Binding the open strand edge of a caspase family protein

The edge of a β-strand poses a double chemical problem. Its backbone amides and carbonyls need hydrogen-bond partners in the proper register, while the side chains above and below it need complementary surfaces. The target here, a caspase family protein from Lutibacter sp., presented such an edge to a 75-residue minibinder.

Target sequence: MEKLNNAYALLIGVKDDKLDTLIDAKGIYDMLVDENLSAYHPDNIIFLSGEETTRKHILEAFDKLQQMTNEESSVFLYYTGHGGYGLGEYFIQPYGIVASPVEAVKNSWVSASELKEKLMYFPEIG

Starting binder: MEIRDRIFPIGGWLLLQFSVQVPLDDDDDFVDENAFLVLKRPDDPEEFRFLAAFARRRFRRMAERLEELEEEEEE

This is the structural model for those sequences.
């Protein structure tokens, strides 16, 4: 069976005591690489889980994915983990957050604005 | 426990977010539990629907496990 050459994915399951994020992200991974389903090439999938799901690594993973792809690429992103609304916008919670004032949330969580900005840097046609 | 889904266009992307509010130990506070998927330039429109359905099913199972854990803690 032939794998897709130009289909890429970033899968993020943020480590948590209660959420089975690794299991959920792995379930998505298994579906993506299944030749009878999505047939993604494993080398084109960035899988971020466990203690590696820090703010820095999440943001770097978006940059890595953007560098691997072109305007013809299909790109699939999957995230599972905690989130919350604050400071006028939505945030997702990376691994390794230290409890702190609301300003530390702005500097330690990943905002919807930051995610949107990352998505807009991917190559476009033209 | 009620799962909420929302779909947003972001440039050439589609974002689908599943969320549910999970109460913290304090009855006054909640946290959102999330899964979302984003697709750019789908090769096949049916692929997004298929992946979305699969992701929703996994998110529902996660939400059910959280509810079970809360029930176990109610003594």
């Amino acid at each position: 069976m032939e794998k897709l050459n130009n289909a890429y994915a970033l899968l993020i399951g943020v480590k948590d005591d209660k959420l089975d994020t690794l299991i959920d992200a792995k379930g998505i991974y298994d579906m993506l690489v299944d030749e009878n389903l999505s047939a993604y090439h494993p080398d084109n999938i960035i899988f971020l889980s466990g203690e590696e799901t820090t703010r820095k690594h999440i943001l770097e993973a978006f940059d890595k994915l953007q560098q691997m792809t072109n305007e013809e690429s299909s790109v699939f992103l999957y995230y599972t983990g905690h989130g919350g609304y604050g400071l006028g916008e939505y945030f997702i919670q990376p691994y390794g957050i230290v409890a702190s004032p609301v300003e530390a949330v702005k500097n330690s969580w990943v905002s919807a604005s930051e995610l949107k900005e990352k998505l807009m840097y991917f190559p476009e046609i033209g | 426990m009620e799962i909420r889904d929302r779909i947003f266009p972001i440039g050439g992307w589609l974002l689908l977010q599943f969320s549910v509010q999970v109460p913290l130990d304090d009855d006054d506070d909640f946290v959102d539990e999330n899964a979302f998927l984003v697709l750019k330039r789908p090769d096949d429109p049916e692929e997004f629907r298929f992946l979305a359905a699969f992701a929703r099913r996994r998110f529902r199972r996660m939400a059910e496990r959280l509810e079970e854990l809360e029930e176990e803690e109610e003594e």

All structures and effects on binding came from computation, and none was measured.

At the start, the binder's third strand paired with the target strand running from Val75 to Gly83, and its helix lay against target residues from Leu19 to Leu32. Each candidate carried swaps in the binder and was compared with the parent, the best design up to that point.

1. Q17Y and F36W placed larger side chains on the second and third strands. Gln17 had grazed target Tyr90, while Phe36 had paired backbones with target Tyr79 and packed against it and Ile92. Following these swaps, the complex was predicted to be about equally stable, and the parent stayed. Tyr17 rested on Tyr90, but Trp36 lost the backbone pairing, so a gain may have offset a loss.

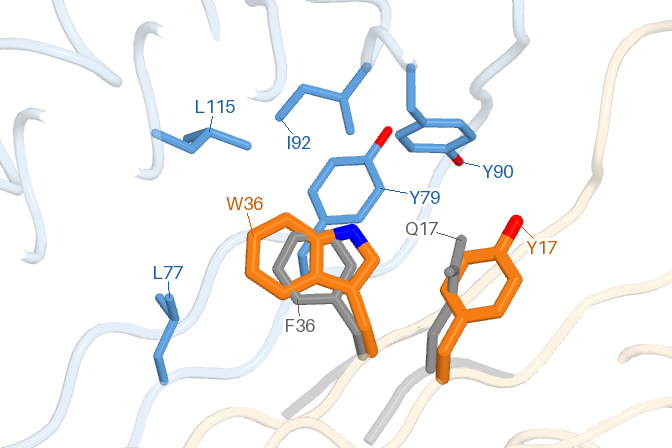
F36W and Q17Y near target Tyr79, Tyr90 and Ile92, with old side chains gray, new ones orange and target residues blue. These views use one predicted model apiece and draw its polar contacts as dashes; the discussion ignores those that don't recur across predictions.

2. F50Y, F54K and R58K altered the helix. Phe50 had brushed target Met31, Phe54 had covered target Gly27, Ile28 and Met31, and Arg58 had formed a salt bridge with target Asp24. With these in place, predicted engagement was worse than the parent's, and the candidate was dropped. No reliable pose emerged. Putting a charged lysine on a nonpolar patch was a plausible cause, though it was not tested alone.

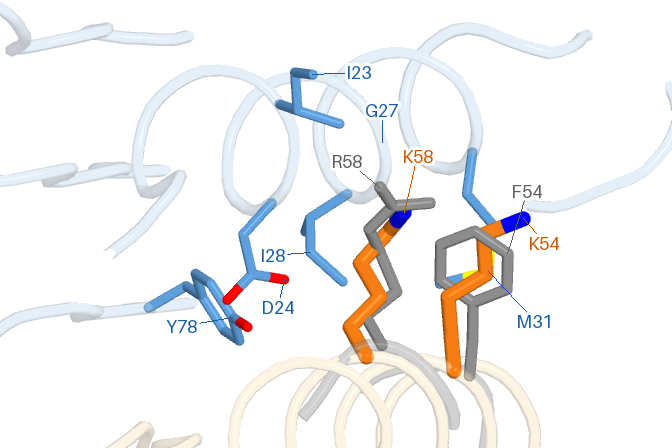
R58K and F54K beside target Asp24, Ile28 and Met31.

3. N34E and A35L on the third strand came with F50V. Asn34 had hydrogen-bonded to target Thr80, Gly81 and Tyr90, Ala35 had touched target Tyr78 and Thr80, and Phe50 had skimmed target Met31. Computed binding was about equal to that of the parent, which was kept. Leu35 took over the Gly81 pairing, Glu34 bonded to target His82, and Val50 met Met31. The strand seemed to accommodate the swaps by shifting its register locally.

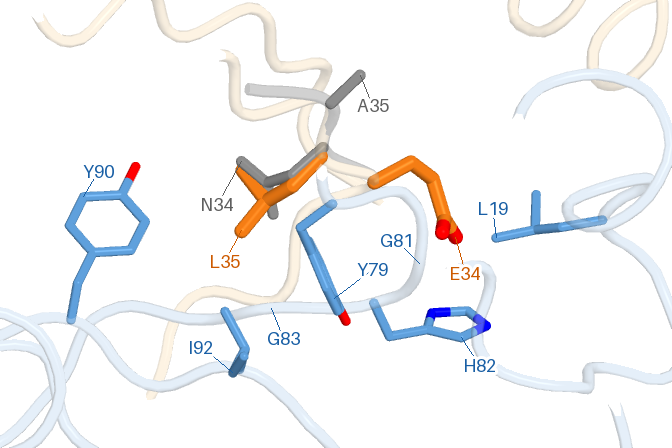
N34E and A35L near target Tyr79, Gly81, His82 and Tyr90.

4. W13F, D29F and F50E changed the second strand, a loop and the helix. Trp13 had lain against target Val75, Leu77, Leu119 and Phe122, Asp29 had lacked a steady partner, and Phe50 had hardly reached target Met31. Once these swaps were made, the binder was predicted to bind more tightly, and this candidate became the parent. Phe13 kept most of the old packing and Glu50 stayed marginal, while Phe29 settled against target Gly84, Tyr85, Gly86, Val105 and Trp109. Binder Phe30 also gained backbone pairing with Tyr85. Burying the new ring probably helped, although the three swaps were not separated.

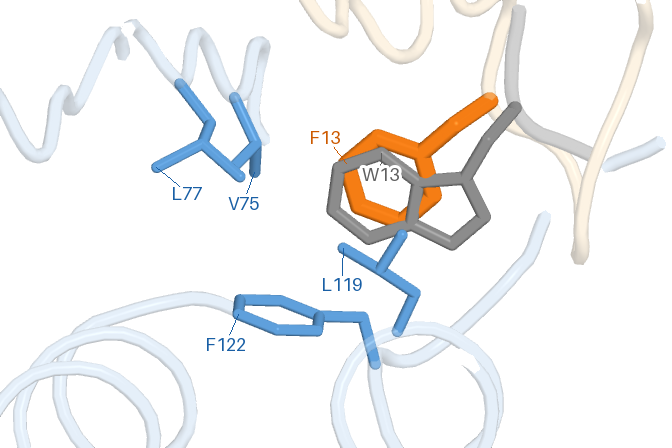
W13F among target Val75, Leu119 and Phe122.

5. E33Y replaced a third-strand glutamate that had hydrogen-bonded to target His82. The prediction amounted to no real change, so the parent remained. Tyr33 leaned on His82 without the hydrogen bond, suggesting that ring packing roughly compensated for it.

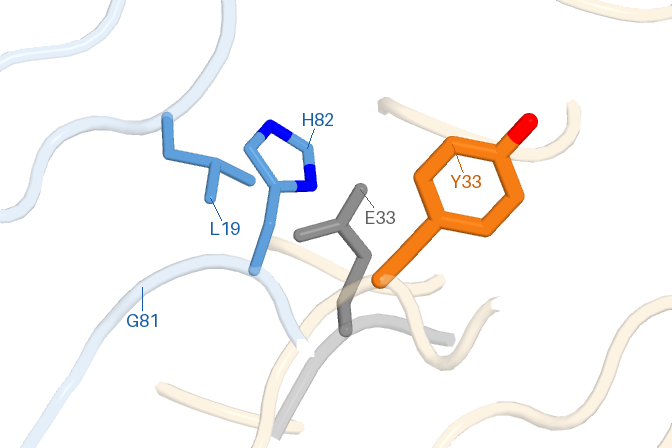
E33Y beside target Leu19, Gly81 and His82.

6. F36V and V38Y moved aromatic bulk along the third strand, where Phe36 and Val38 had paired with target Tyr79 and Leu77. Following the swaps, the modelled complex was less stable, and the parent was retained. Both backbone pairings disappeared, and Val36 and Tyr38 instead met target Tyr78 and Phe76. Because neighbouring strand residues point in opposite directions, these new partners suggested that the strand had been reseated.

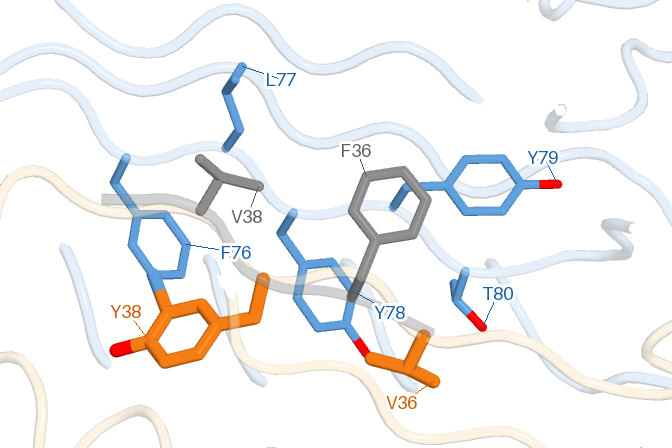
V38Y and F36V along target Phe76 to Thr80.

7. A35M and L37R lengthened two third-strand side chains. Ala35 had sat against target Thr80, and Leu37 against target Phe76 and Tyr78. With both in place, the target was predicted to be engaged far worse, and the swaps were discarded. There was no dependable pose. Position 35 had accepted leucine in candidate 3, so the likelier problem was arginine's charge in a nonpolar site.

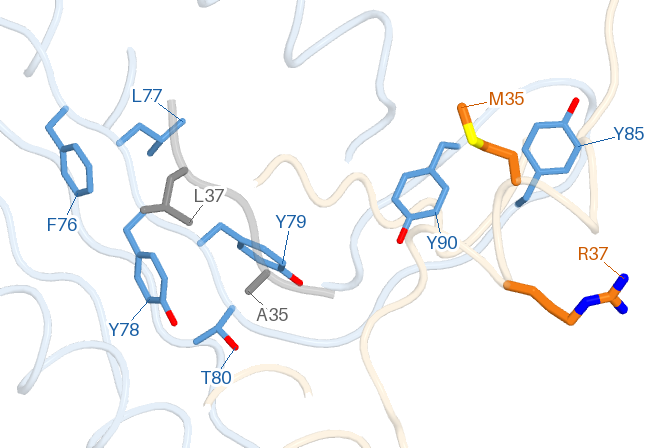
A35M and L37R near target Phe76, Tyr78 and Thr80.

8. F13Y added a hydroxyl to the ring touching target Val75, Leu119 and Phe122, and E33D shortened the acid bonded to target His82. Expected binding was far worse than that of the parent, which stayed. The binder could not be placed with confidence. A buried hydroxyl without a partner is costly, and aspartate may have fallen short of His82, but neither explanation was isolated.

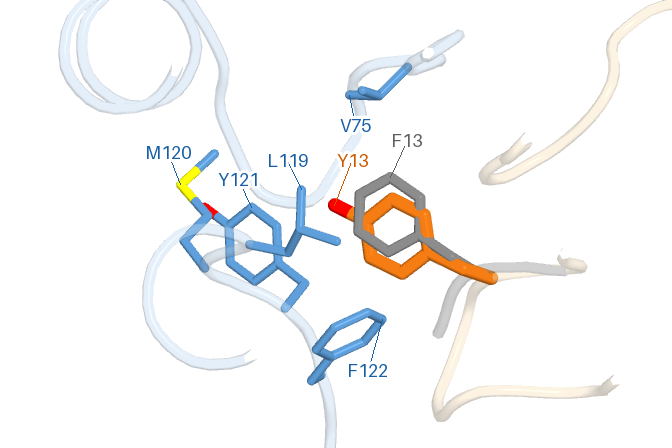
F13Y among target Val75, Leu119 and Phe122.

9. Q17W and E73W introduced tryptophans on the second strand and near the helix end. Gln17 had lightly touched target Tyr90, and Glu73 had formed a salt bridge with target Lys18. Once so changed, the binder was predicted to bind more loosely and was set aside. Each ring packed against the old partner, but the salt bridge was gone. Target Lys18 may have been better served by an opposite charge.

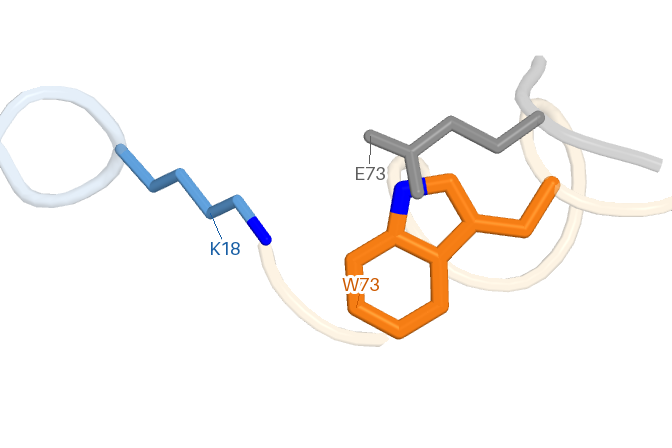
E73W beside target Lys18.

10. R41K and R65K preserved positive charge. Arg41, in a loop, had touched target Glu72 and Ile125 and bonded through its backbone to target Ser74, while helical Arg65 had grazed target Lys18. The computed result was essentially no change, and the parent stood. Lys41 and Lys65 formed salt bridges with target Glu72 and Asp20, respectively, while binder Phe29 lost some of its earlier packing. Exposed ion pairs compete with water, which may explain the lack of benefit.

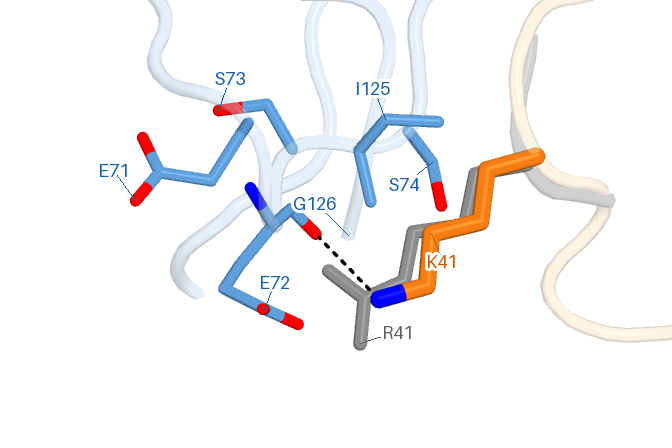
R41K near target Glu72, Ser74 and Ile125.

11. L39G removed a third-strand side chain that had rested on target Phe76. Following this single swap, the complex was predicted to be far less stable, and leucine was kept. No trustworthy pose was found. Glycine both gives up hydrophobic contact and makes a strand more flexible, and either effect could have undermined the pairing.

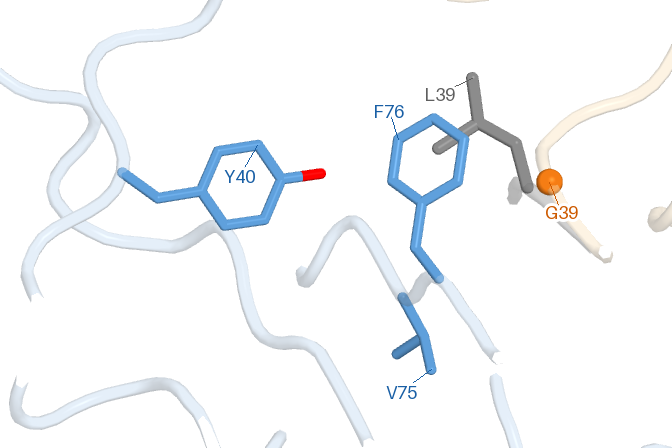
L39G near target Tyr40, Val75 and Phe76.

12. G12R and F29L changed two loops. Gly12 had brushed target Glu124, and Phe29 had covered target Gly84 to Gly86, Val105 and Trp109. With these swaps in place, modelled engagement was worse, and the parent stayed. Arg12 only skimmed target Glu71 and Pro123, and Leu29 made faint contact with Gly84, Tyr85 and Trp109. A flat ring probably suited this glycine-rich surface better than a branched chain, though Arg12 may have contributed.

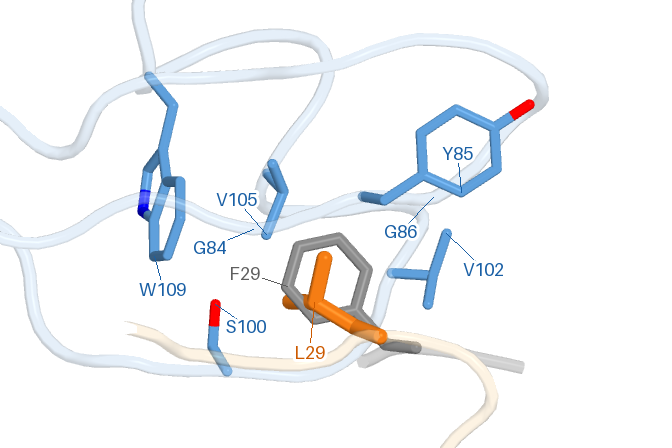
F29L near target Gly84, Tyr85, Val105 and Trp109.

13. F29N changed the same loop ring, alongside E50D and R58K in the helix. Glu50 had scarcely touched target Met31 and Leu37, and Arg58 had formed an ion pair with target Asp24. Predicted binding fell far below the parent's, and the candidate was dropped. Its pose was uncertain. Losing the ring was a likely cause, but R58K, which also appeared in candidate 2, could have shared the blame.

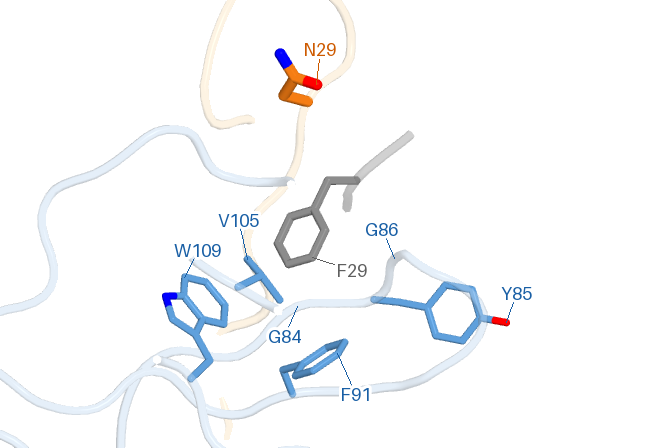
F29N near target Tyr85, Phe91, Val105 and Trp109.

14. V38A trimmed a third-strand residue that had both paired with and packed against target Leu77. Once it carried alanine, the binder was expected to bind more tightly, and it became the parent. Ala38 preserved both interactions, and binder Phe13 now reached Leu77 as well. Valine ordinarily favors strands more than alanine does, so the benefit probably came from letting neighbours settle closer. Limited room would also fit the result with tyrosine in candidate 6.

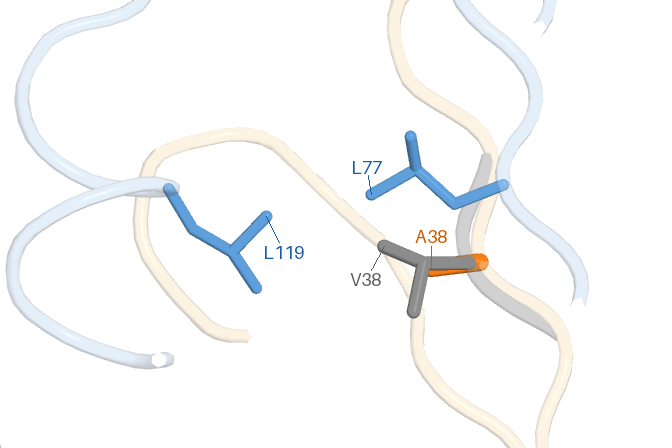
V38A beside target Leu77 and Leu119.

15. E33Y returned, now with M62Q in the helix. In this parent, Glu33 had only brushed target Leu19, Gly81 and His82, while Met62 had lain against Leu19. The pair registered as a predicted improvement and was carried forward. Tyr33 packed against Leu19, and Gln62 hydrogen-bonded to the backbone of target Asp20. Since E33Y alone had been neutral in an earlier parent, the gain may have come from glutamine, or from the two dividing the nonpolar and polar contacts between them.

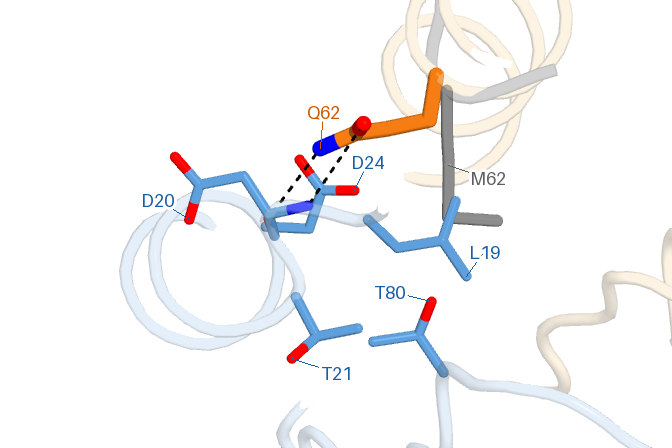
M62Q near target Leu19, Asp20 and Thr21.

16. K40R altered the end of the third strand. Lys40 had paired with target Val75, bonded to the backbone of target Phe122 and touched target Glu124. Following the swap, computed stability was about the same, so lysine stayed. Arg40 kept the pairing and bonded to the backbones of target Ser73 and Pro123. Either long, basic side chain could apparently find a carbonyl here.

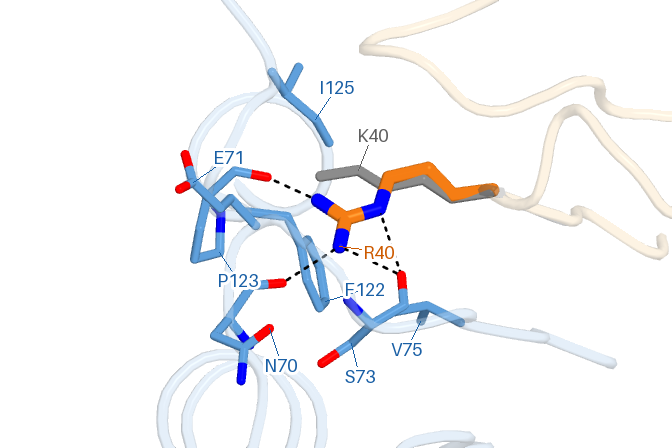
K40R near target Ser73, Val75, Phe122 and Pro123.

17. P42E replaced a loop proline that had grazed target Ser74, and L69I a helix leucine that had rested on target Lys18. With these in place, the target was predicted to be engaged less well, and the parent was kept. Neither new residue held a steady contact. The loop may have lost useful rigidity, or β-branched isoleucine may have fitted the helix and Lys18 poorly.

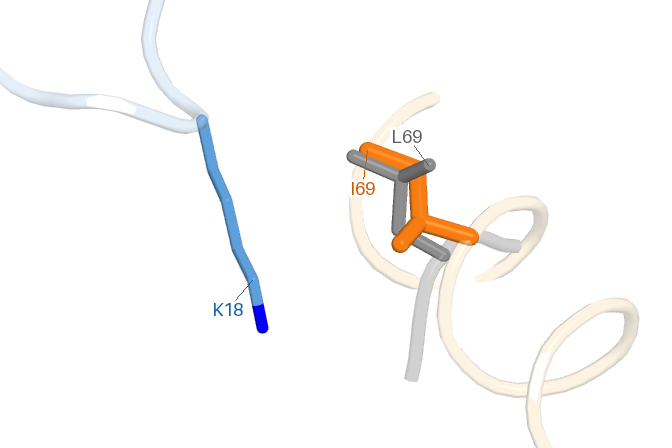
L69I beside target Lys18.

18. D32L and K40N changed opposite ends of the paired strand. Asp32 had hydrogen-bonded to target His82, Gly83 and Tyr90, and Lys40 to target Val75 and Phe122. Modelled binding was far worse than that of the parent, which remained. No credible pose was obtained. Leucine cannot form side-chain hydrogen bonds and asparagine lacks lysine's reach and charge, so either end might have come loose.

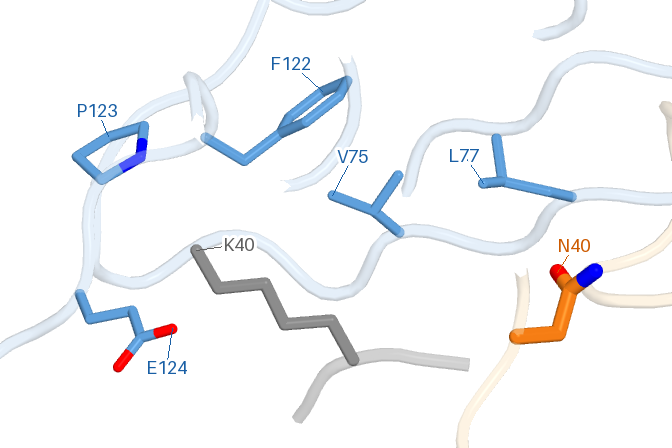
K40N near target Val75, Phe122 and Glu124.

19. F30L and N34I on the third strand accompanied D43P in the following loop. Phe30 had paired with target Tyr85, Asn34 had bonded to target Gly81 and Tyr90, and Asp43 to target Ser74. Once these swaps were made, the binder was predicted to bind much as before, and the parent stayed. Leu30 lost the Tyr85 pairing, Ile34 kept the Gly81 pairing while packing against target Tyr79 and Tyr90, and Pro43 touched target Leu4 and Ser74. New packing plausibly balanced the lost hydrogen bonds.

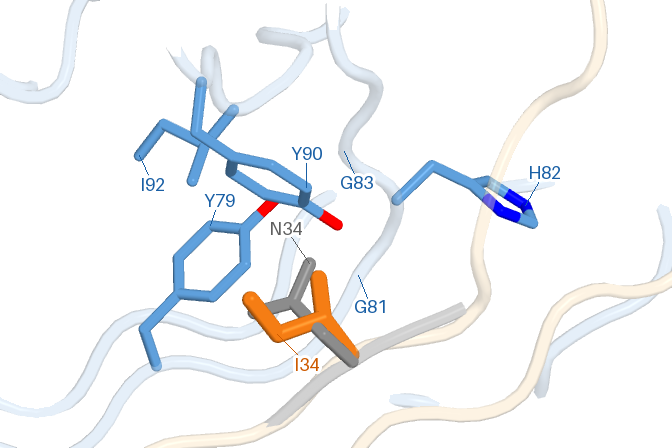
N34I near target Tyr79, Gly81 and Tyr90.

The best design overall was candidate 15, which carried W13F, D29F, E33Y, V38A, F50E and M62Q. Its interface was modelled with confidence, and its predicted binding was far better than that of the starting binder.

Final binder: MEIRDRIFPIGGFLLLQFSVQVPLDDDDFFVDYNAFLALKRPDDPEEFRELAAFARRRFRRQAERLEELEEEEEE

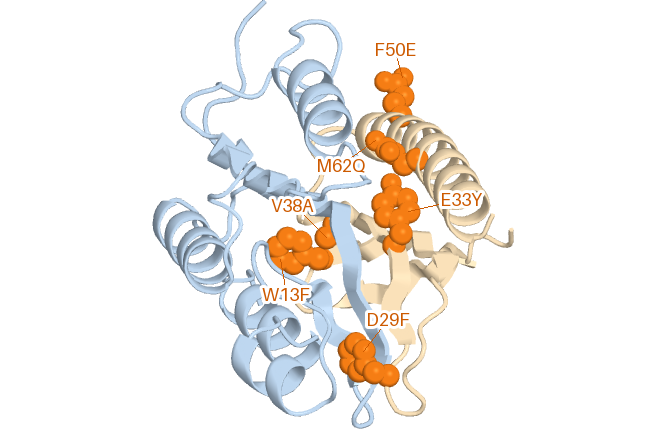
The final complex, with the target pale blue, the binder pale orange and side chains that differ from the start as orange spheres.

Against this target, the predictions favored a binder strand, from position 30 to 40, paired with the target backbone from Tyr85 to Val75. Along it they favored small Ala38 against target Leu77, Phe36 against target Tyr79, and nonpolar Leu37 and Leu39 over target Phe76. Hydrogen-bonding Asp32 and a long, basic residue at binder position 40 appeared to secure the ends, whereas position 34 was permissive.

Around the strand, the preferred designs had phenylalanine at position 13 for the patch around target Leu119, and at position 29 for the surface around target Tyr85 and Trp109. Binder Tyr33 covered target Leu19. The binder helix offered nonpolar Leu51 and Phe54 to target Ile28 and Met31, Arg58 to target Asp24, Gln62 to the backbone of target Asp20, and Leu69 and Glu73 to target Lys18.

The clearest thing to avoid was glycine at binder position 39. With less certainty, because those swaps came in groups, the predictions also disfavored charge at 37 or 54, bulk at 38, a hydroxyl on the ring at 13, and loss of the ring at 29.